# Nanobody substitutions against a bacterial ACT domain-containing protein

Target, a bacterial ACT domain-containing protein: MSNVRQISVFVDNKPNQLAGVMKMIKECKINVRALSLADTSDFGIVRMIVNDTDKAVEKLKAASYAVTVTEVVAISIPDTPGQLSRVLDILGNRNVNLEYLYTFLGKSDRSVSFVIRVDDIENASVALNDGGIIQLTENDIAEM

Starting nanobody, numbered sequentially: EVQLVESGGGLVQAGGSLRLSCVASGINVRDHIVAWYRQPPGNERDWVATIIEDLRVYADSVKGRFTVSRDNAKNTLYLQMNSLEPEDTATYYCWDNTRKIWGQGTLVTVSS

This is the structural model for those sequences.
């Protein structure tokens, strides 16, 4: 299984809270590989993929952030038209519901990488593999 | 289709307790960011509590009195409200932040 761990951090409705989280991650020499904010006017959830999940969780909890870990799938696809649509078709044909997705921060000349959250990780992983979609491991993400 | 249905509201005396339920269909509450909000009469909607995986986070005004929980087998979110005060009178809403879907609400009236 090539399941990837996403960190979710609850932040208050104060506008400087994301900057505080990012500053601490930087000071701990942890690299953020993907980042997304799931927001309301009342609170935010910072979602991130990092190069060292265990260290990030430890440091965030020590700083009294409300933190949890979620299993997600990370994929790499060619940066050409229709490739993301093809991924969605592969998942849909297996009745895998995609809950959300976001992109990795790094760049490649020929590919783009995504974090995807699905309702059925094992079925999604099988479907993506059968469809020839490259799935990233935590080791792949750490060495980016 | 995605639906959230709240229940359990009613009239309760100050100091009393009430348990609200939010039954979800079309989503798996285990995998979503779900929250309780409340709208006091004539006022804006206020955030009450959020549940994310194993995290439960509360607004300061309800800490120590309210507890959010869920039952994944029943696909149901709960709000246990203790030590109720007249200021807790509101329509209570379940919110799924992942799909941006509100329930229809359940009215809680706390009498002095």
């Amino acid at each position: 299984m090539s399941n990837v761990r996403q960190i979710s951090v609850f932040v208050d409705n104060k506008p400087n809270q994301l900057a505080g989280v990012m500053k601490m991650i930087k000071e701990c020499k942890i690299n953020v590989r993907a980042l997304s904010l799931a927001d309301t006017s009342d609170f935010g959830i910072v979602r991130m993929i990092v190069n060292d999940t265990d260290k990030a969780v430890e440091k965030l909890k020590a700083a009294s952030y409300a933190v949890t870990v979620t299993e997600v799938v990370a994929i790499s696809i060619p940066d050409t038209p229709g490739q993301l649509s093809r991924v969605l078709d592969i998942l849909g044909n297996r009745n895998v519901n995609l809950e959300y997705l976001y992109t990795f921060l790094g760049k490649s000349d020929r590919s783009v990488s995504f974090v995807i959250r699905v309702d059925d990780i094992e079925n999604a992983s099988v479907a993506l593999n059968d469809g020839g979609i490259i799935q990233l491991t935590e080791n792949d993400i750490a060495e980016m | 289709e995605v639906q959230l249905v709240e229940s359990g509201g009613g009239l309760v005396q100050a100091g009393g307790s009430l348990r609200l339920s939010c039954v979800a269909s079309g989503i798996n509450v285990r995998d979503h960011i779900v929250a309780w909000y409340r709208q006091p009469p004539g006022n804006e909607r206020d955030w009450v509590a959020t549940i994310i995986e194993d995290l439960r986070v509360y607004a300061d005004s309800v800490k120590g009195r309210f507890t959010v929980s869920r039952d994944n087998a029943k696909n149901t979110l709960y709000l246990q409200m203790n030590s109720l005060e007249p200021e807790d009178t509101a329509t209570y809403y379940c919110w799924d932040n992942t799909r941006k879907i509100w329930g229809q609400g359940t009215l809680v009236t706390v009498s002095s």

All structures, and all gains or losses in binding, were computed rather than measured.

## p.Asp31Leu

In the starting nanobody, the first reference, Asp31 in CDR1 formed a salt bridge with target Arg117. With leucine there, predicted affinity rose, and this candidate became the reference. Leu31 packed against target Glu99 and Asp119, although binder Glu53 lost its hydrogen bond to target Thr70. Removing a negative charge beside two carboxylates probably outweighed the lost salt bridge.

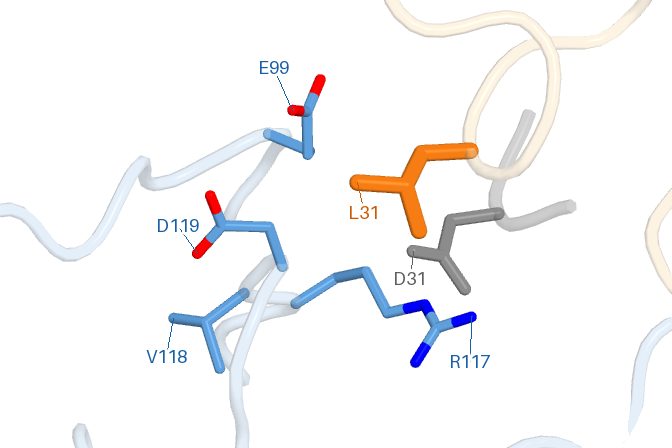
Close-up of p.Asp31Leu (old side chain gray, new orange) with target Glu99, Arg117 and Asp119 (blue). The close-ups each come from a single predicted structure, whose polar contacts are dashed; the discussion ignores those that don't recur across predictions.

## p.Leu31Glu + p.Ile33Leu

Leu31 lay against target Glu99 and Asp119, and its CDR1 neighbor Ile33 against target Phe43 and Ile45. The modelled interface deteriorated, so the reference stayed. Glu31 made little contact, Leu33 exchanged target Ile45 for Thr40, and binder Glu53 switched its salt bridge from target Arg117 to Arg47. Returning an acid near target Glu99 was a plausible cost, though neither substitution was isolated.

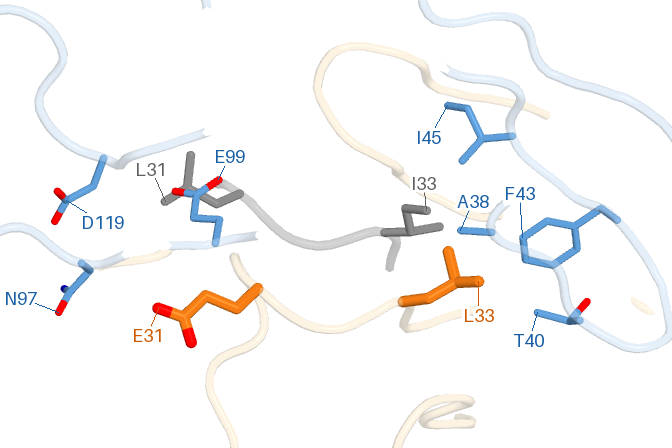
Close-up of p.Leu31Glu + p.Ile33Leu with target Thr40, Phe43, Ile45 and Glu99.

## p.Leu31Thr + p.Asn97Phe

This candidate replaced Leu31, beside target Glu99 and Asp119, and CDR3's Asn97, which touched target Thr40. The modelled interaction got stronger, and both substitutions were carried forward. Thr31 hydrogen-bonded to target Glu99 and made a backbone hydrogen bond with Arg117. Phe97 spread across target Ala38, Thr40, Phe43 and Ile45, while binder Trp95 joined in against Thr40 and Phe43. The hydroxyl likely suited its charged surroundings and the ring its largely nonpolar patch; either could have driven the gain.

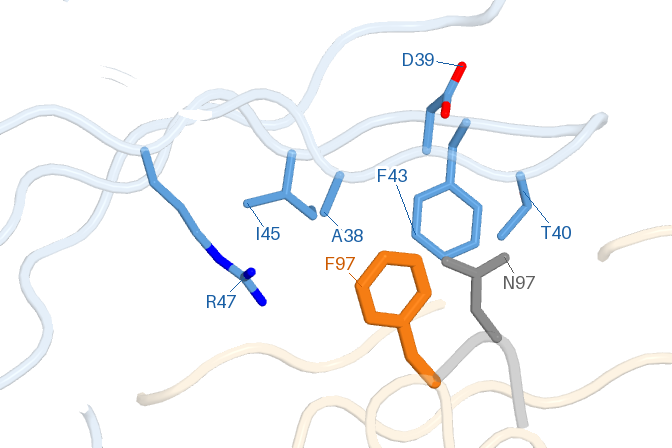
Close-up of p.Asn97Phe with target Ala38, Thr40, Phe43 and Ile45.

## p.Ile52Val + p.Glu53Phe

In CDR2, Ile52 contacted target Phe10, Ile45 and Thr68, while Glu53 lay on target Thr68 and Thr70 and paired with Arg117. Predicted affinity fell sharply, and the candidate was dropped. No reliable binding arrangement emerged, so the cost of a shorter hydrophobic side chain and a missing charge could only be inferred.

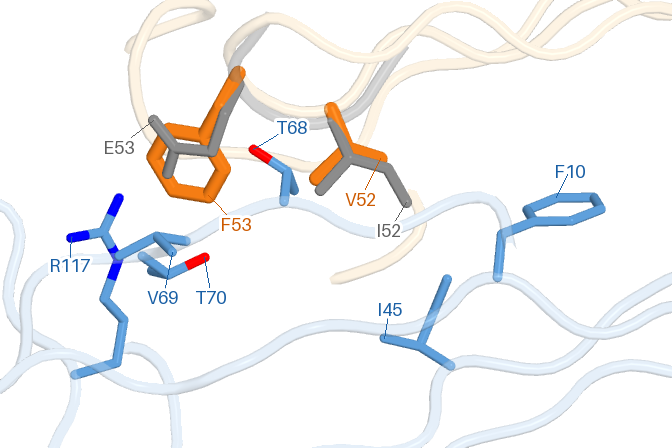
The p.Ile52Val + p.Glu53Phe variant laid onto the earlier pose, with target Phe10, Ile45, Thr68 and Arg117.

## p.Ile33Val + p.Thr98Asn

Ile33 rested on target Ile45, and Thr98 in CDR3 only grazed target Glu99. The modelled interface improved, making this the new reference. Val33 and Asn98 kept the same partners. Binder Glu53 regained its hydrogen bond to target Thr70, while Thr31 lost its backbone bond with target Arg117. A smaller residue 33 may have eased the fit, but the contacts offered no clear explanation.

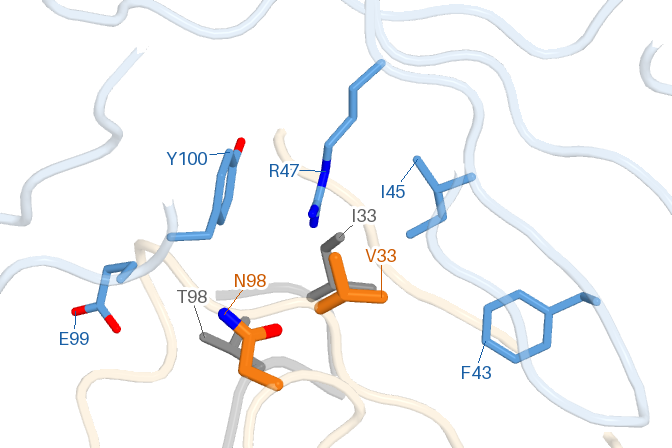
Close-up of p.Ile33Val + p.Thr98Asn with target Phe43, Ile45 and Glu99.

## p.Glu53Asp + p.Leu55Phe

Glu53 bonded to target Thr70 and Arg117, and Leu55, also in CDR2, lay along target Ala66, Val67 and Thr68. Predicted affinity was far lower, and the reference stood. Asp53 hydrogen-bonded to both threonines but lacked the salt bridge, and Phe55 retained only Ala66. Shorter reach, a poorly fitting ring or both probably contributed.

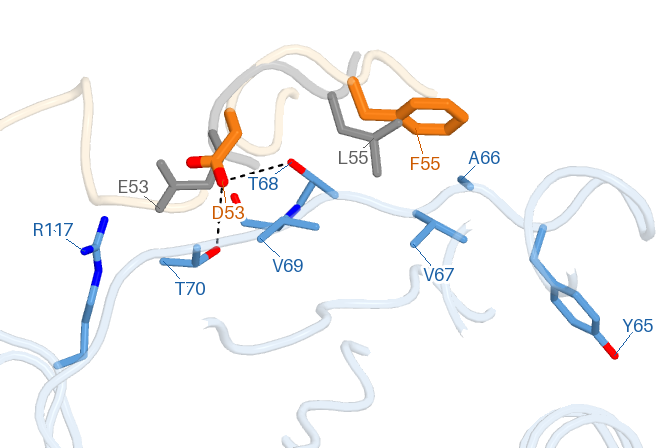
Close-up of p.Glu53Asp + p.Leu55Phe with target Ala66, Thr68, Thr70 and Arg117.

## p.Val33Leu + p.Glu53Tyr

Val33 touched target Ile45, while Glu53 supplied the salt bridge to target Arg117. The modelled interaction got much weaker, and neither substitution was kept. The nanobody could not be placed with confidence. Tyrosine could not replace the charge, and leucine may have crowded position 33.

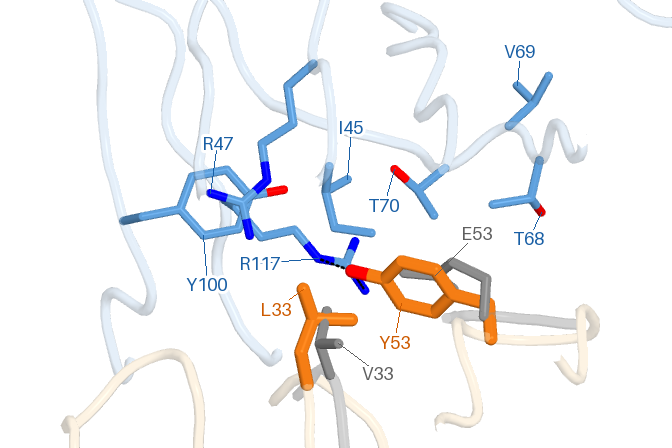
Close-up of p.Val33Leu + p.Glu53Tyr with target Ile45, Thr70 and Arg117.

## p.Thr31Glu + p.Asn98Ile

Thr31 hydrogen-bonded to target Glu99, which binder Asn98 scarcely reached. The modelled interface deteriorated severely, leaving the reference in place. Glu31 put its charge close to Glu99, Ile98 remained peripheral, and binder Arg30 lost its hydrogen bond to the backbone of target Asp119. Repulsion seemed the likelier cause, in line with the earlier acids at position 31.

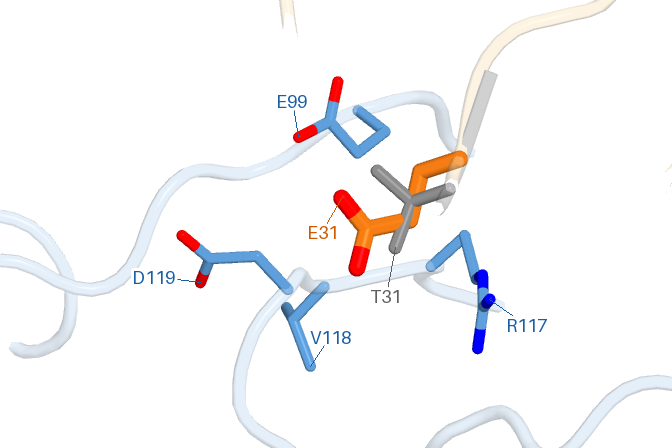
Close-up of p.Thr31Glu with target Glu99, Arg117 and Asp119.

## p.His32Arg

His32 in CDR1 also hydrogen-bonded to target Glu99. With arginine, predicted affinity was essentially unchanged, and histidine stayed. Arg32 formed a salt bridge with Glu99, but binder Glu53 lost its hydrogen bond to target Thr70. That loss, or the cost of desolvating a flexible charged side chain, may have cancelled the benefit.

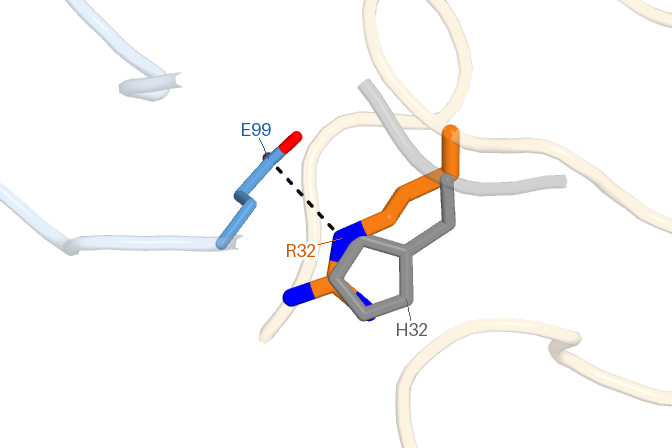
Close-up of p.His32Arg with target Glu99.

## p.Val33Phe + p.Val57Tyr

Val33 sat against target Ile45, and Val57 in CDR2 against target Phe10. Predicted affinity fell steeply, and the candidate was set aside. The prediction yielded no dependable complex. One or both rings probably exceeded the space the valines had filled.

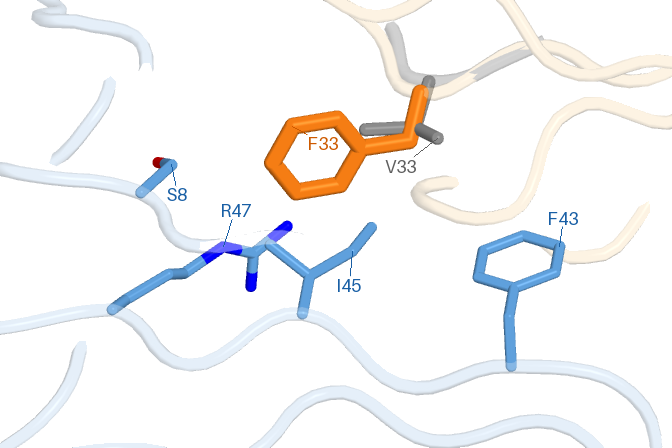
Close-up of p.Val33Phe with target Ser8, Phe43, Ile45 and Arg47.

## p.Trp95Asn + p.Phe97Asn

Both CDR3 aromatics covered target Thr40 and Phe43, with Phe97 extending to Ala38, Asp39 and Ile45. The modelled interaction got weaker, so both rings were retained. Asn95 had no stable partner, and the binder's Asn97 only brushed the patch. Small polar amides apparently could not replace the buried nonpolar surface.

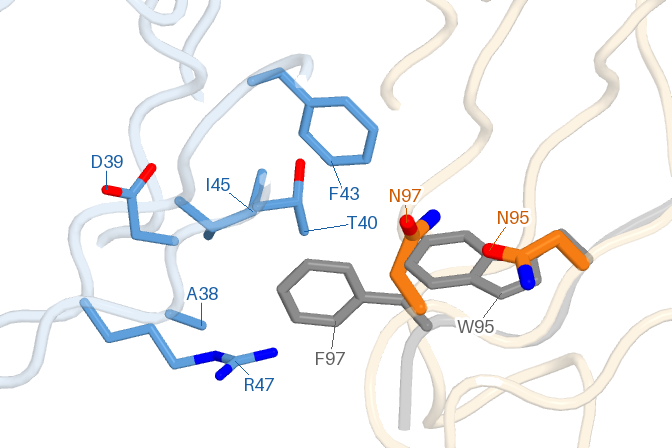
Close-up of p.Trp95Asn + p.Phe97Asn with target Ala38, Thr40, Phe43 and Ile45.

## p.Thr31Ser + p.Val57Ser

Thr31 engaged target Glu99, Arg117 and Asp119, and Val57 met target Phe10. Predicted affinity was lower, and the reference held. Ser31 only skimmed its former partners, while Ser57 still contacted Phe10. A hydroxyl alone seemed insufficient at position 31, though reduced hydrophobicity at 57 could also have mattered.

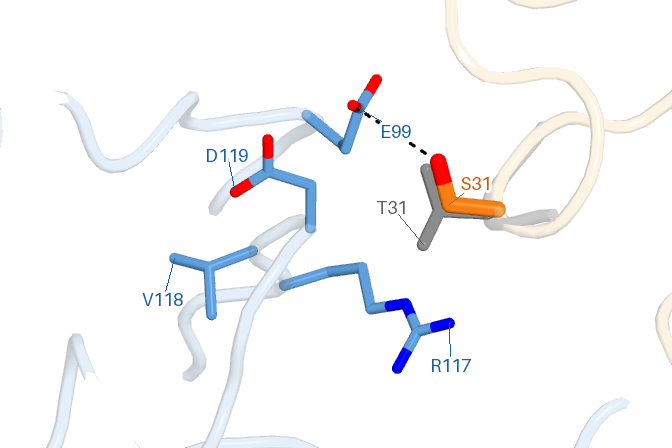
Close-up of p.Thr31Ser with target Glu99, Arg117 and Asp119.

## p.Asn28His

Asn28 in CDR1 made marginal contact with target Asp119. The modelled interaction stayed about as strong, and the substitution was not adopted. His28 packed against Asp119, but this contact was perhaps too peripheral to matter.

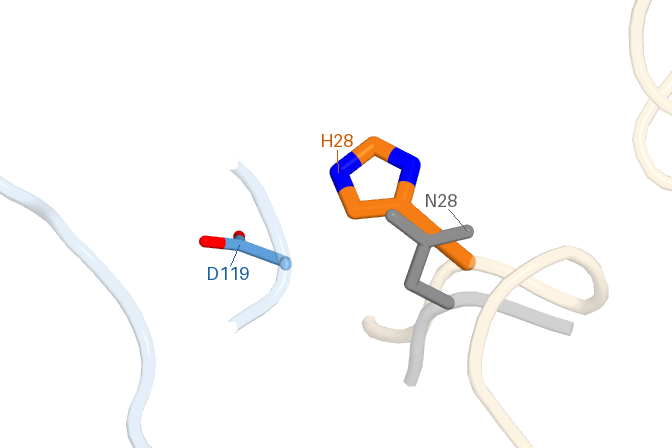
Close-up of p.Asn28His with target Asp119.

## p.Glu53Asp + p.Phe97Leu

Glu53 bonded to target Thr70 and Arg117, and Phe97 covered the patch around target Phe43. Predicted affinity held roughly level, so the reference remained. This time Asp53 kept both the hydrogen bond and the salt bridge, while Leu97 still met target Thr40 and Phe43. Preserving charge and hydrophobic character apparently sufficed. This cast suspicion on Phe55 in the earlier Asp53 candidate.

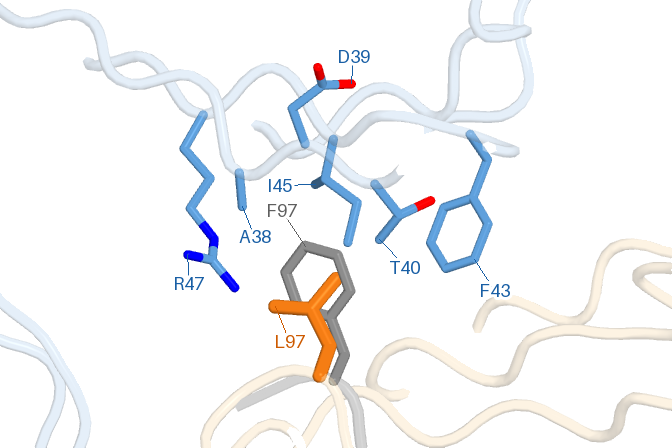
Close-up of p.Phe97Leu with target Thr40, Phe43 and Ile45.

## p.Asp54Ile

Asp54 in CDR2 lightly touched target Thr68. The modelled interface deteriorated with isoleucine, and aspartate was kept. Ile54 made equally little contact, leaving the result unexplained; an effect on loop shape was one possibility.

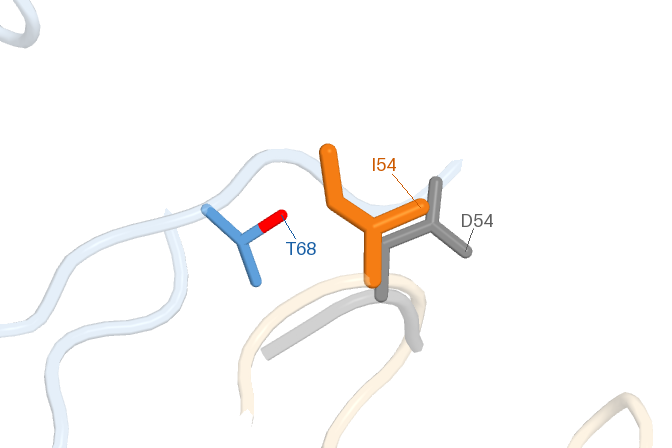
Close-up of p.Asp54Ile with target Thr68.

## p.Arg30Lys + p.Leu55Lys

Arg30 in CDR1 hydrogen-bonded to the backbone of target Asp119, and Leu55 covered target Ala66 through Thr68. Predicted affinity was much lower, and the pair was discarded. Lys30 lost the bond and merely grazed target Arg117, while Lys55 retained only target Val67. Losing the guanidinium group and charging a packing position could each have hurt.

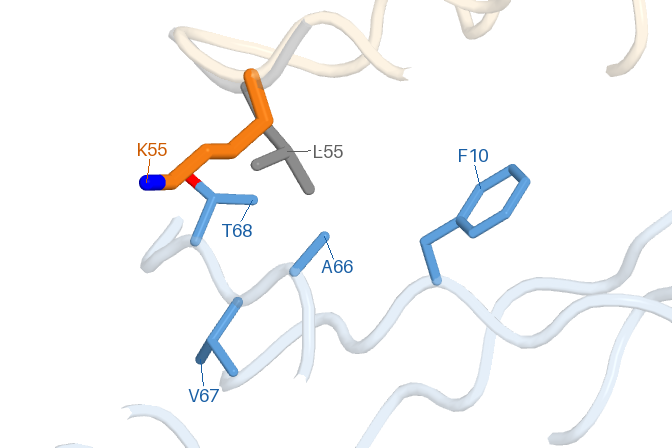
Close-up of p.Leu55Lys with target Ala66, Val67 and Thr68.

## p.His32Asp + p.Val57Leu

His32 shared a hydrogen bond with target Glu99, and Val57 leaned on target Phe10. The modelled interaction got weaker, and the reference was retained. Asp32 placed a like charge beside Glu99, whereas Leu57 preserved its contact. Repulsion plausibly outweighed a new hydrogen bond from binder Asn98 to target Arg47, though the leucine's effect was not separated.

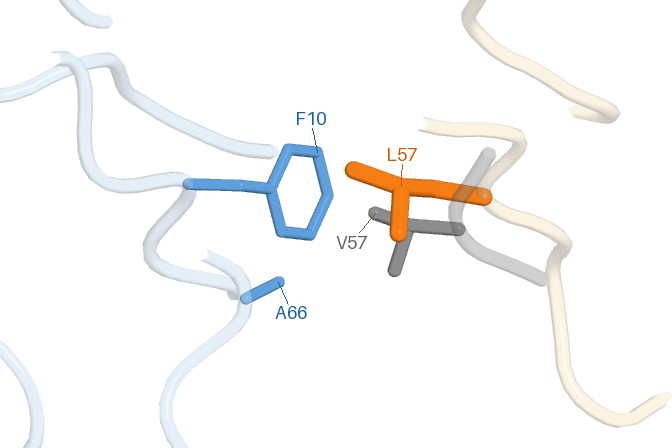
Close-up of p.Val57Leu with target Phe10 and Ala66.

## p.Asp31Thr + p.Ile33Val + p.Asn97Phe + p.Thr98Asn

The best design was the fifth candidate, which carried these four substitutions. Its interface was confidently modelled, and its predicted affinity was far higher than the starting nanobody's.

Final sequence: EVQLVESGGGLVQAGGSLRLSCVASGINVRTHVVAWYRQPPGNERDWVATIIEDLRVYADSVKGRFTVSRDNAKNTLYLQMNSLEPEDTATYYCWDFNRKIWGQGTLVTVSS

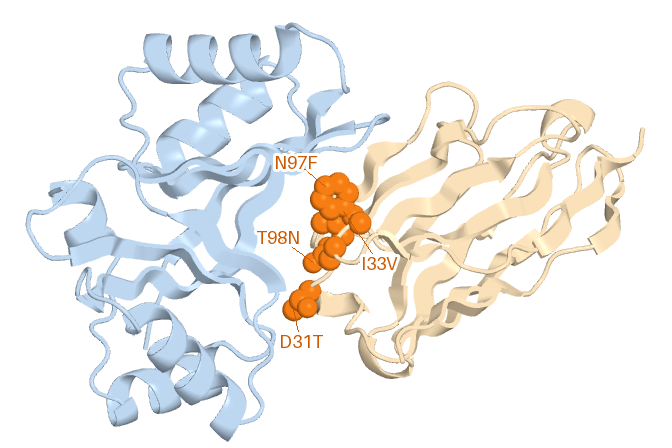
The final complex, with the target pale blue, the binder pale orange and side chains differing from the start as orange spheres.

The predictions favored hydrophobic cover over the target's Phe10, Thr40, Phe43 and Ile45. The binder supplied it through Val33, Ile52, Val57, Trp95 and Phe97, with leucine tolerated at 97 alongside Asp53. Binder Leu55 covered target Ala66 through Thr68. Binder Tyr37, Trp47 and Thr50 contacted the surface around target Phe10, Asp42 and Phe43 but were never varied.

Among the binder's polar positions, the predictions favored an acid at 53 that reached target Arg117, threonine at 31 and histidine or arginine at 32 facing target Glu99, and Arg30 at the backbone of target Asp119. Asp54 was preferred to isoleucine despite little contact. They disfavored acids at 31 or 32, aromatics at 53, leucine or phenylalanine at 33, phenylalanine or lysine at 55, and small polar residues at 95 and 97. Most of these warnings came from paired substitutions, so individual blame remained uncertain.